The target is a CMP/dCMP-type deaminase domain-containing protein from a marine sediment metagenome, possibly a single domain of it: MKREDYISWNELFMGIAKLAAQRSKDPSTQCGACIAKNNKVIGVGYNGMPNGIPDDDDLMFPWTRDGDFLHSKYAFVVHAELNAILNTIDPSQLKGATMFCTLAPCNECAKAIIQAGIETVIFDASWRTDEFHLVARRLLEKVGVKLISFNGDDGN

The starting design is a 69-residue minibinder: DREMIIMQIRSHKGFLRDVIAKYREYRRLYAESEGGQKKSNGNKAYITYMAILFDLETIRRLRAELAAQ

The two are predicted to dock like this:
Amino acid sequence: MKREDYISWNELFMGIAKLAAQRSKDPSTQCGACIAKNNKVIGVGYNGMPNGIPDDDDLMFPWTRDGDFLHSKYAFVVHAELNAILNTIDPSQLKGATMFCTLAPCNECAKAIIQAGIETVIFDASWRTDEFHLVARRLLEKVGVKLISFNGDDGN
Amino acid sequence: DREMIIMQIRSHKGFLRDVIAKYREYRRLYAESEGGQKKSNGNKAYITYMAILFDLETIRRLRAELAAQ
Repeated sequence: MKREDYISWNELFMGIAKLAAQRSKDPSTQCGACIAKNNKVIGVGYNGMPNGIPDDDDLMFPWTRDGDFLHSKYAFVVHAELNAILNTIDPSQLKGATMFCTLAPCNECAKAIIQAGIETVIFDASWRTDEFHLVARRLLEKVGVKLISFNGDDGN
Repeated sequence: DREMIIMQIRSHKGFLRDVIAKYREYRRLYAESEGGQKKSNGNKAYITYMAILFDLETIRRLRAELAAQ
């Protein structure tokens, strides 16, 4: 008899996204993403400074969340979702793929997810209710991307 | 399949609860504000109300789909 207590595919791919988040040097938020199609990983990413940008020069490329946008990490850091999309070896496989995110995607990543042709987003957090994440939901839901909370509150 | 539909229903029930709370917050802020702030809060309440309607319709559709299985 085969072993019955093996993890599911969704557990495997979310686990890979969580492991990728551990590569993040962001002191505040460590985010990971894994893209799968036909039960194969096609792309992995974590949030960080763009390639070639020093991540140890806080004066020029800050990690702080404090201050205005242009003097905070928010102007510089690339999100895990975008990095996972751009790290995909064969971009033709993005169409119809499933993205596993450790956090709910923001509005900018929602646009990238749509343009990539990703069909399903499974995320391991509550969907945030700030205006940017409400816009993200509006975009994704309008085009028919399935949104699934992996371990989130079901509102029951 | 059935598991995917069930997970979607649960996810949208959670979304619904959260956006109802946010809608109530923006309605209160709208009532308490004036001028440009009032217009801004009114727009936020409207957008949040539309999200509530979407979640209700999505849950209804998914429940019907599940029952047809």

The site on the target spans a helix bearing Glu131, Leu134, Arg137, Arg138 and Glu141, strands bearing Phe123 and Lys146 to Ser149, and loops that include Trp127, Thr129, Asp153 and Asp154. The binder's first helix lies against the strands and loops, while its second faces the target's helix. All structures and binding outcomes here are computed, not measured.

Each trial alters the incumbent, the best design so far, and is judged against it. The first substitution is S11T, and its predicted effect on binding is an improvement. In the binder's first helix, Ser11 touches the target's Ile148 and hydrogen-bonds to the backbone of Ser149. Threonine keeps that bond and extends the packing to Phe123, Leu147 and Ser149, so its extra methyl group probably fills space beside the strands. The second helix also gains contact with target Leu134 while losing a salt bridge to Glu131. Thr11 is carried forward.

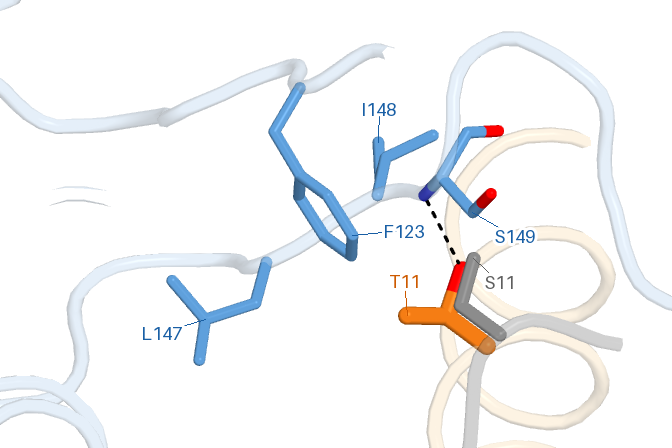
S11T beside target Phe123, Leu147, Ile148 and Ser149, with the old side chain gray, the new one orange and target residues blue. Throughout, dashed lines are the polar contacts of just the one model drawn; the text counts only contacts that most of the models share.

When I47Y is modeled, the complex is about as stable as before. Ile47, in the binder's second helix, rests on the target's Glu131 and Leu134. The larger tyrosine touches the same residues without finding a new partner, and the incumbent stands.

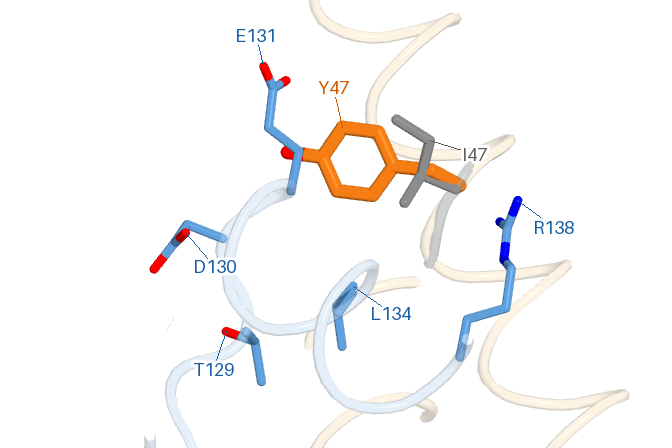
I47Y with target Thr129, Asp130, Glu131, Leu134 and Arg138.

The M4E variant is predicted to bind much like the incumbent. Near the start of the first helix, Met4 lies against target Ile148, whereas glutamate forms a salt bridge with Lys146. Trading a nonpolar contact for a charge pair appears to break even, so Met4 stays.

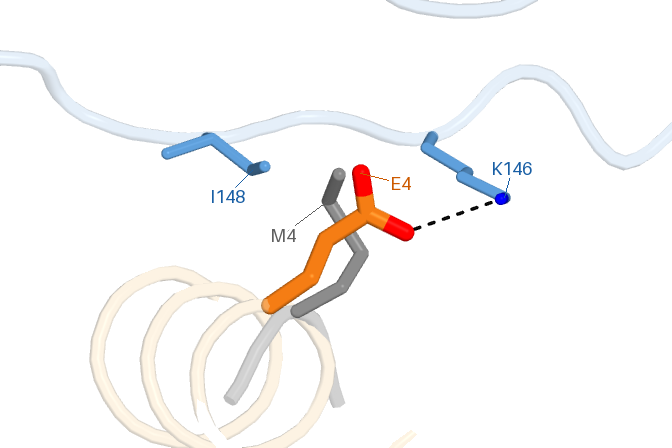
M4E with target Lys146 and Ile148.

For F15Q together with A51Q, the computed binding outlook is strongly negative. The binder's Phe15 sits among the target's Phe123, Trp127, Arg137 and Leu147. Glutamine hydrogen-bonds to Arg137 but lets go of Phe123 and Leu147. On the second helix, Ala51 touches target Leu134, while Gln51 instead meets Arg137 and hydrogen-bonds to Glu141. The new polar bonds apparently cannot repay the lost nonpolar packing, although the cost cannot be assigned to either substitution alone.

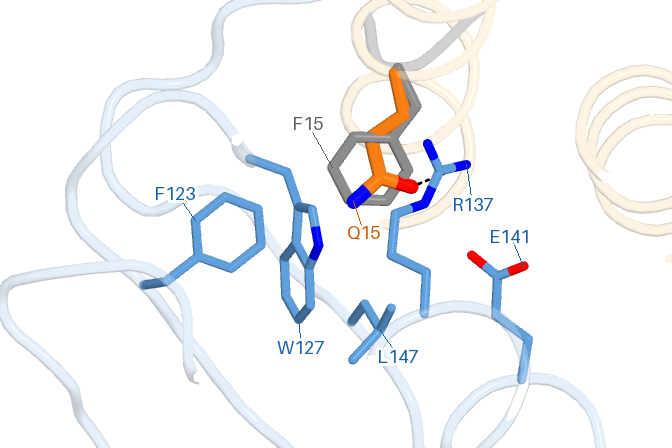
F15Q with target Phe123, Trp127, Arg137, Glu141 and Leu147.

The predicted effect of K44L with M50D is neutral. In the second helix, Lys44 only grazes target Glu131, and Met50 hardly reaches Arg138. Leu44 settles against Glu131 and Asp50 pairs with Arg138. Elsewhere, however, the binder's Thr11 leaves Leu147, its Ile47 leaves Glu131, and its Arg17 loses a salt bridge to Asp153. Gains and losses may cancel, and neither substitution is kept.

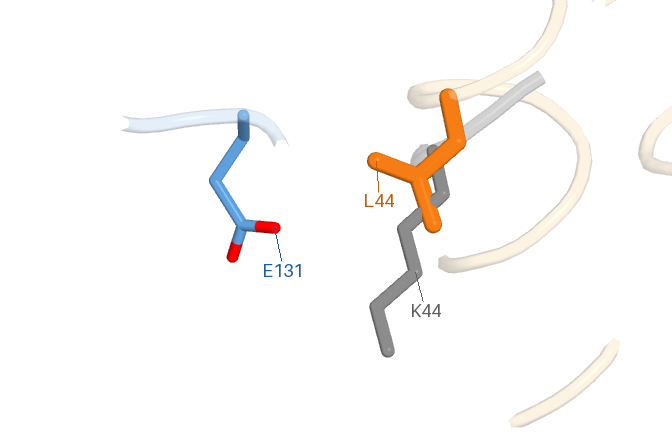
K44L with target Glu131.

When F15W is modeled, the complex is greatly destabilized. Tryptophan touches the same target residues as phenylalanine, so its own contacts do not explain the drop. The binder's Thr11 does lose Leu147, and its Arg17 loses Asp153. Possibly the larger ring fits poorly and nudges the first helix out of position.

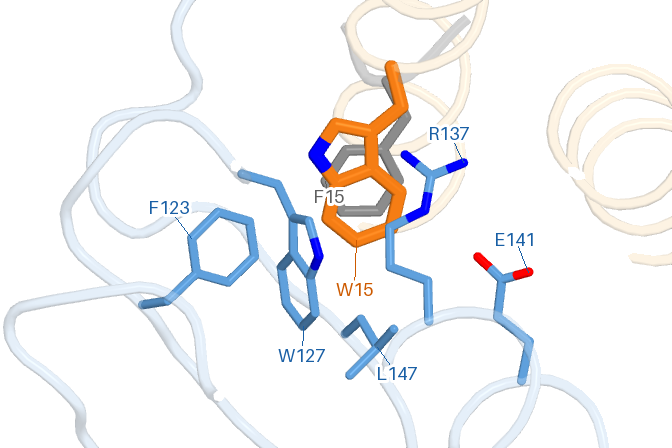
F15W with target Phe123, Trp127, Arg137, Glu141 and Leu147.

The variant combining T11S and F15W is predicted to be a weaker binder than the incumbent. Ser11 holds the hydrogen bond to the backbone of target Ser149 but gives up threonine's packing, while Trp15 again has the same neighbors as phenylalanine. The penalty is milder than for F15W alone, perhaps because serine leaves the helix more room to accommodate tryptophan. The incumbent retains Thr11 and Phe15.

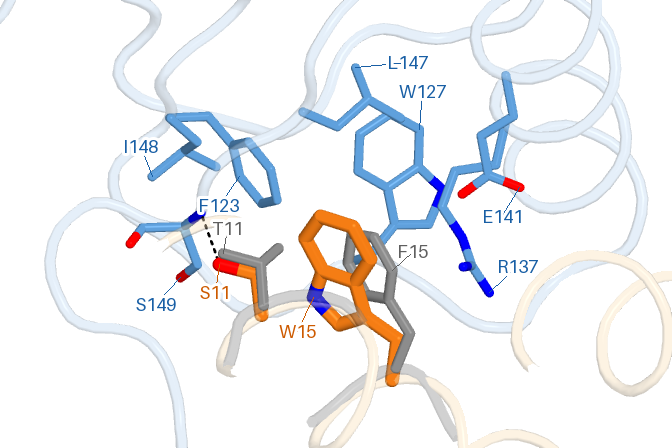
F15W and T11S with target Phe123, Trp127, Arg137, Glu141, Leu147, Ile148 and Ser149.

For T11V, the predicted binding outlook is negative. Valine is nearly the same shape as threonine, with a methyl group in place of the hydroxyl. It preserves the packing on target Phe123, Leu147, Ile148 and Ser149 but cannot hydrogen-bond to the Ser149 backbone. This close comparison suggests that the hydroxyl matters, probably because it satisfies a backbone group that the binder shields from water.

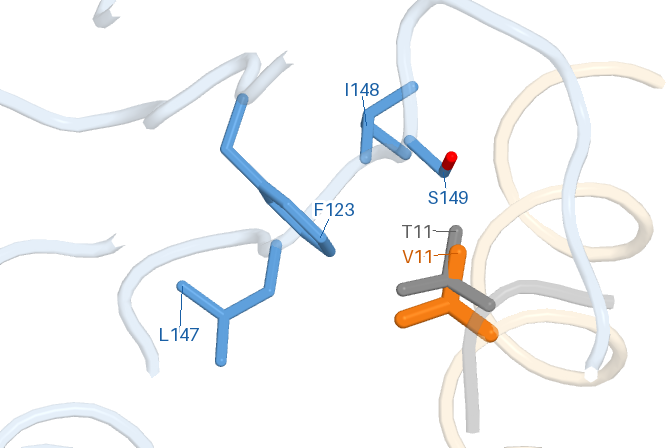
T11V with target Phe123, Leu147, Ile148 and Ser149.

The computed effect of T11I with R17N is a large reduction in binding. Ile11 lacks the hydroxyl and, despite its greater size, touches only target Ile148. Farther along the first helix, Asn17 loses arginine's salt bridge to Asp153. The binder's Gln8 also trades its packing on Lys146 and Ile148 for a hydrogen bond to the Leu147 backbone. Isoleucine may be too bulky to sit against the strand, though this trial alone cannot separate the two substitutions.

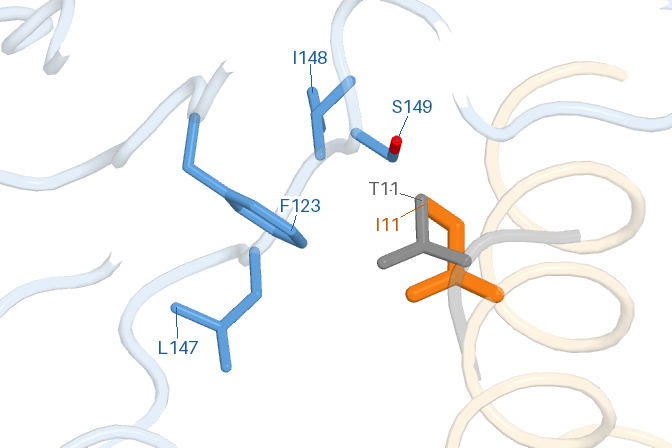
T11I with target Phe123, Leu147, Ile148 and Ser149.

When R17S is modeled, the stability of the complex is essentially unaffected. Serine gives up the salt bridge to target Asp153 and makes no lasting contact in its place. That bridge therefore seems to contribute little, which points to Ile11 as the likelier cause of the previous loss. Arg17 remains in the incumbent.

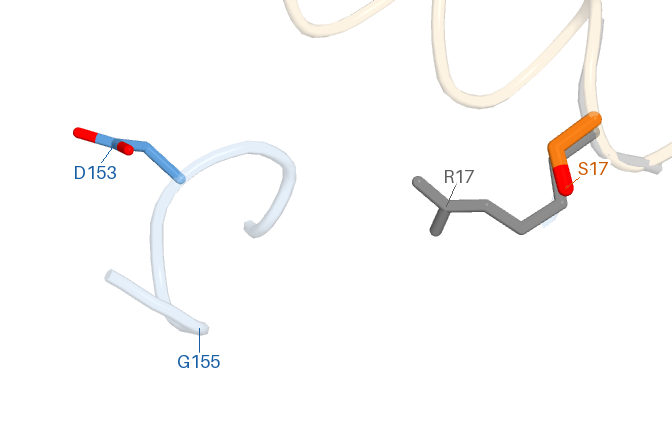
R17S with target Asp153 and Gly155.

The D18H variant is no different from the incumbent in predicted binding. Asp18, in the first helix, makes only glancing contact with target Thr129. Histidine removes the negative charge and leans on Asp154, but forms no hydrogen bond or salt bridge with the target. It is not adopted.

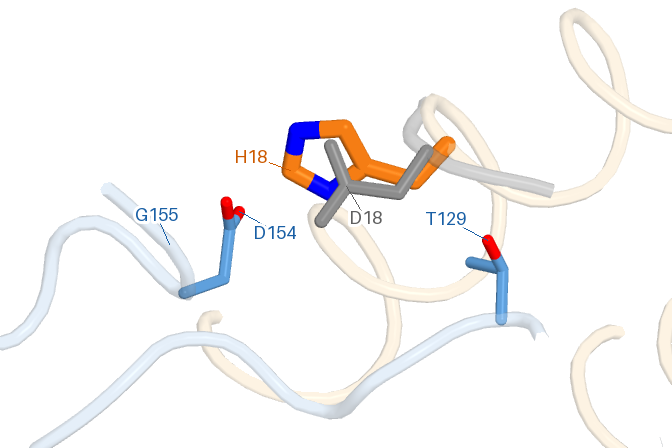
D18H with target Thr129, Asp154 and Gly155.

For R17V, the computed binding outlook is neutral. Like serine, the short, nonpolar valine drops the pairing with target Asp153 and finds no stable partner. Water may compete well for the charges of that salt bridge, leaving little to lose when it breaks.

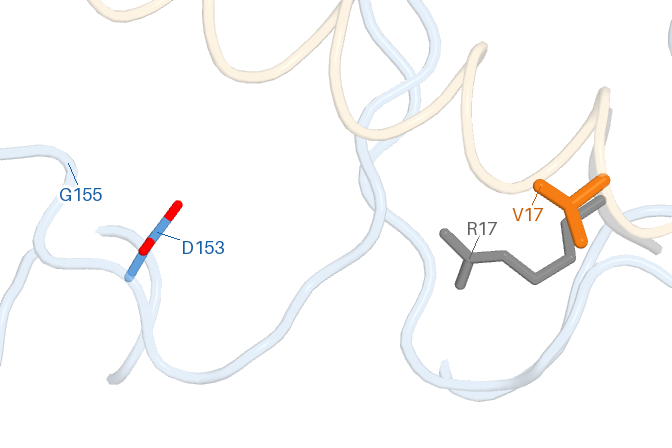
R17V with target Asp153 and Gly155.

The predicted effect of R17F on binding is neutral. The salt bridge to target Asp153 disappears again, and even a large aromatic ring finds nowhere to settle. Position 17 appears to tolerate very different side chains, and the incumbent is unchanged.

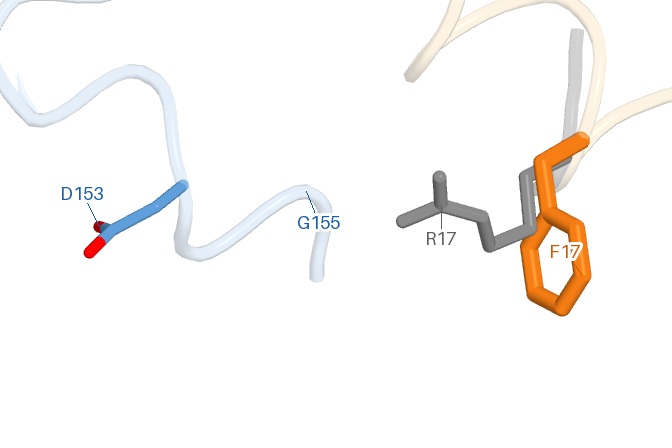
R17F with target Asp153 and Gly155.

When D18K is modeled, the complex is stabilized. Where aspartate only brushed target Thr129, lysine lies against Thr129 and Asp154, forms a salt bridge with Asp154, and hydrogen-bonds to Ser126 and the backbone of Trp127. The binder's Phe15 gains contact with Asp154 too. Since histidine also removed the negative charge to no effect, the benefit probably comes from lysine's reach and its positive tip, which suits this cluster of oxygen atoms. Lys18 joins Thr11 in the incumbent.

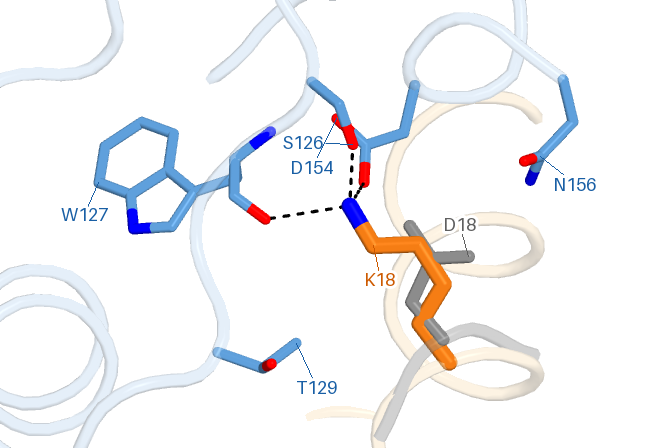
D18K with target Ser126, Trp127, Thr129, Asp154 and Asn156.

The F54K variant is predicted to bind more weakly than the incumbent. Phe54, in the second helix, rests on target Arg138, whereas lysine scarcely reaches Glu141. The binder's Ile47 also loses Glu131 and Leu134, although its Lys44 regains a salt bridge to Glu131. An aromatic ring can lie along an arginine side chain, while another positive charge is likely to be repelled. Phe54 is retained.

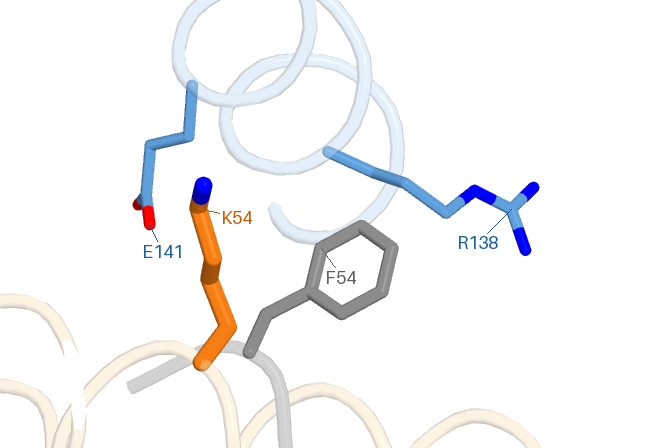
F54K with target Arg138 and Glu141.

For D55T, the predicted binding outlook is neutral. Asp55, in the second helix, forms a salt bridge with target Arg137 but sits near the like-charged Glu141. Threonine removes both attraction and repulsion, making only faint contact with Glu141. The first helix adjusts: His12 hydrogen-bonds to Arg137 and touches Leu147, Gly14 makes a backbone hydrogen bond with Asp153, and Phe15 leaves Phe123 and Leu147. These exchanges seem to balance, and the incumbent stands.

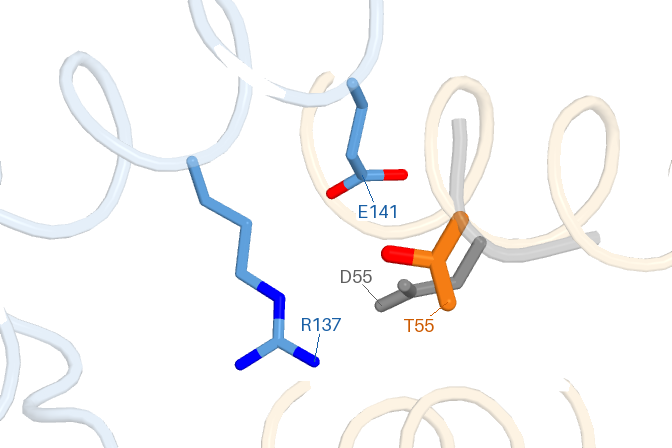
D55T with target Arg137 and Glu141.

The computed effect of I47Y together with D55T is an improvement. Tyr47 lies against target Glu131 but lacks isoleucine's contact with Leu134. Thr55 again gives up the Arg137 salt bridge and relieves the repulsion from Glu141. The binder's His12 engages Arg137 and Leu147, while its Phe15 moves from Phe123 and Leu147 toward Leu134. Each substitution was neutral alone, though I47Y was tested before Lys18 was present. They may cooperate in seating the helices, but the contacts do not clearly explain the gain. Both are kept.

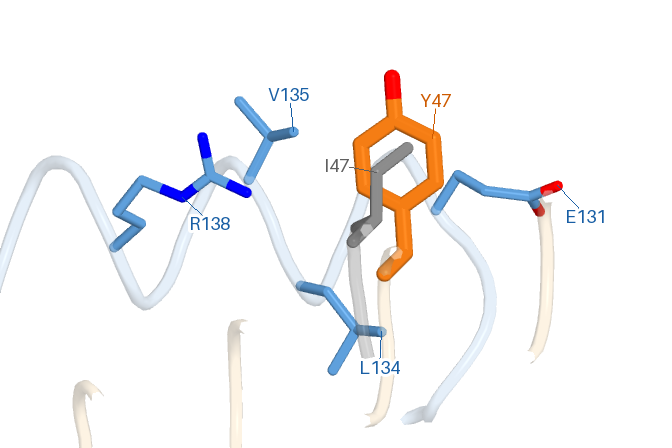
I47Y with target Glu131, Leu134, Val135 and Arg138.

The best design overall carries S11T, D18K, I47Y and D55T. Its interface is modeled with confidence, and it is predicted to bind far better than the starting design.

Its sequence is: DREMIIMQIRTHKGFLRKVIAKYREYRRLYAESEGGQKKSNGNKAYYTYMAILFTLETIRRLRAELAAQ

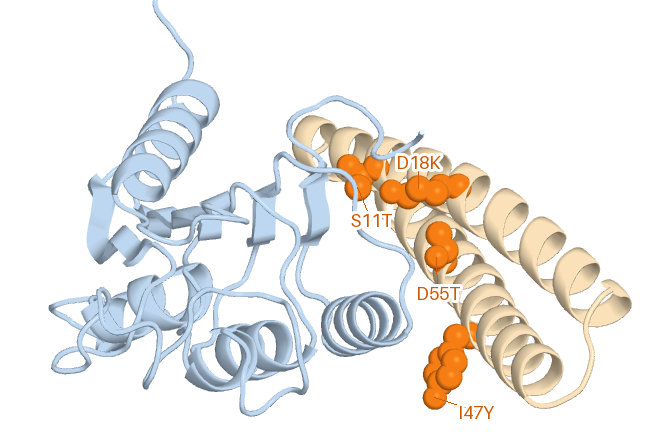
The final complex, with the target pale blue, the binder pale orange and the side chains that differ from the start as orange spheres.

The predictions favor a binder whose first helix carries the interface through positions 11, 15 and 18. Position 11 does best with threonine, which both packs against the target's strands and hydrogen-bonds to the Ser149 backbone. Position 15 favors phenylalanine beside target Trp127 and Arg137. Position 18 favors lysine, long and positive enough to join Ser126, Trp127 and Asp154. On the second helix, the predictions support phenylalanine at 54 against target Arg138 and Glu141, and Tyr47 and Thr55 as a pair. Alanine at 51 keeps its contact with target Leu134.

The models argue against purely nonpolar side chains at 11, tryptophan at 15, glutamines placed together at 15 and 51, and lysine at 54. Position 17 is permissive, and the substitutions tried at 4, 44 and 50 bring no predicted gain. An added salt bridge is not enough by itself on this target, where the favored side chains fit their space and satisfy the polar groups around them.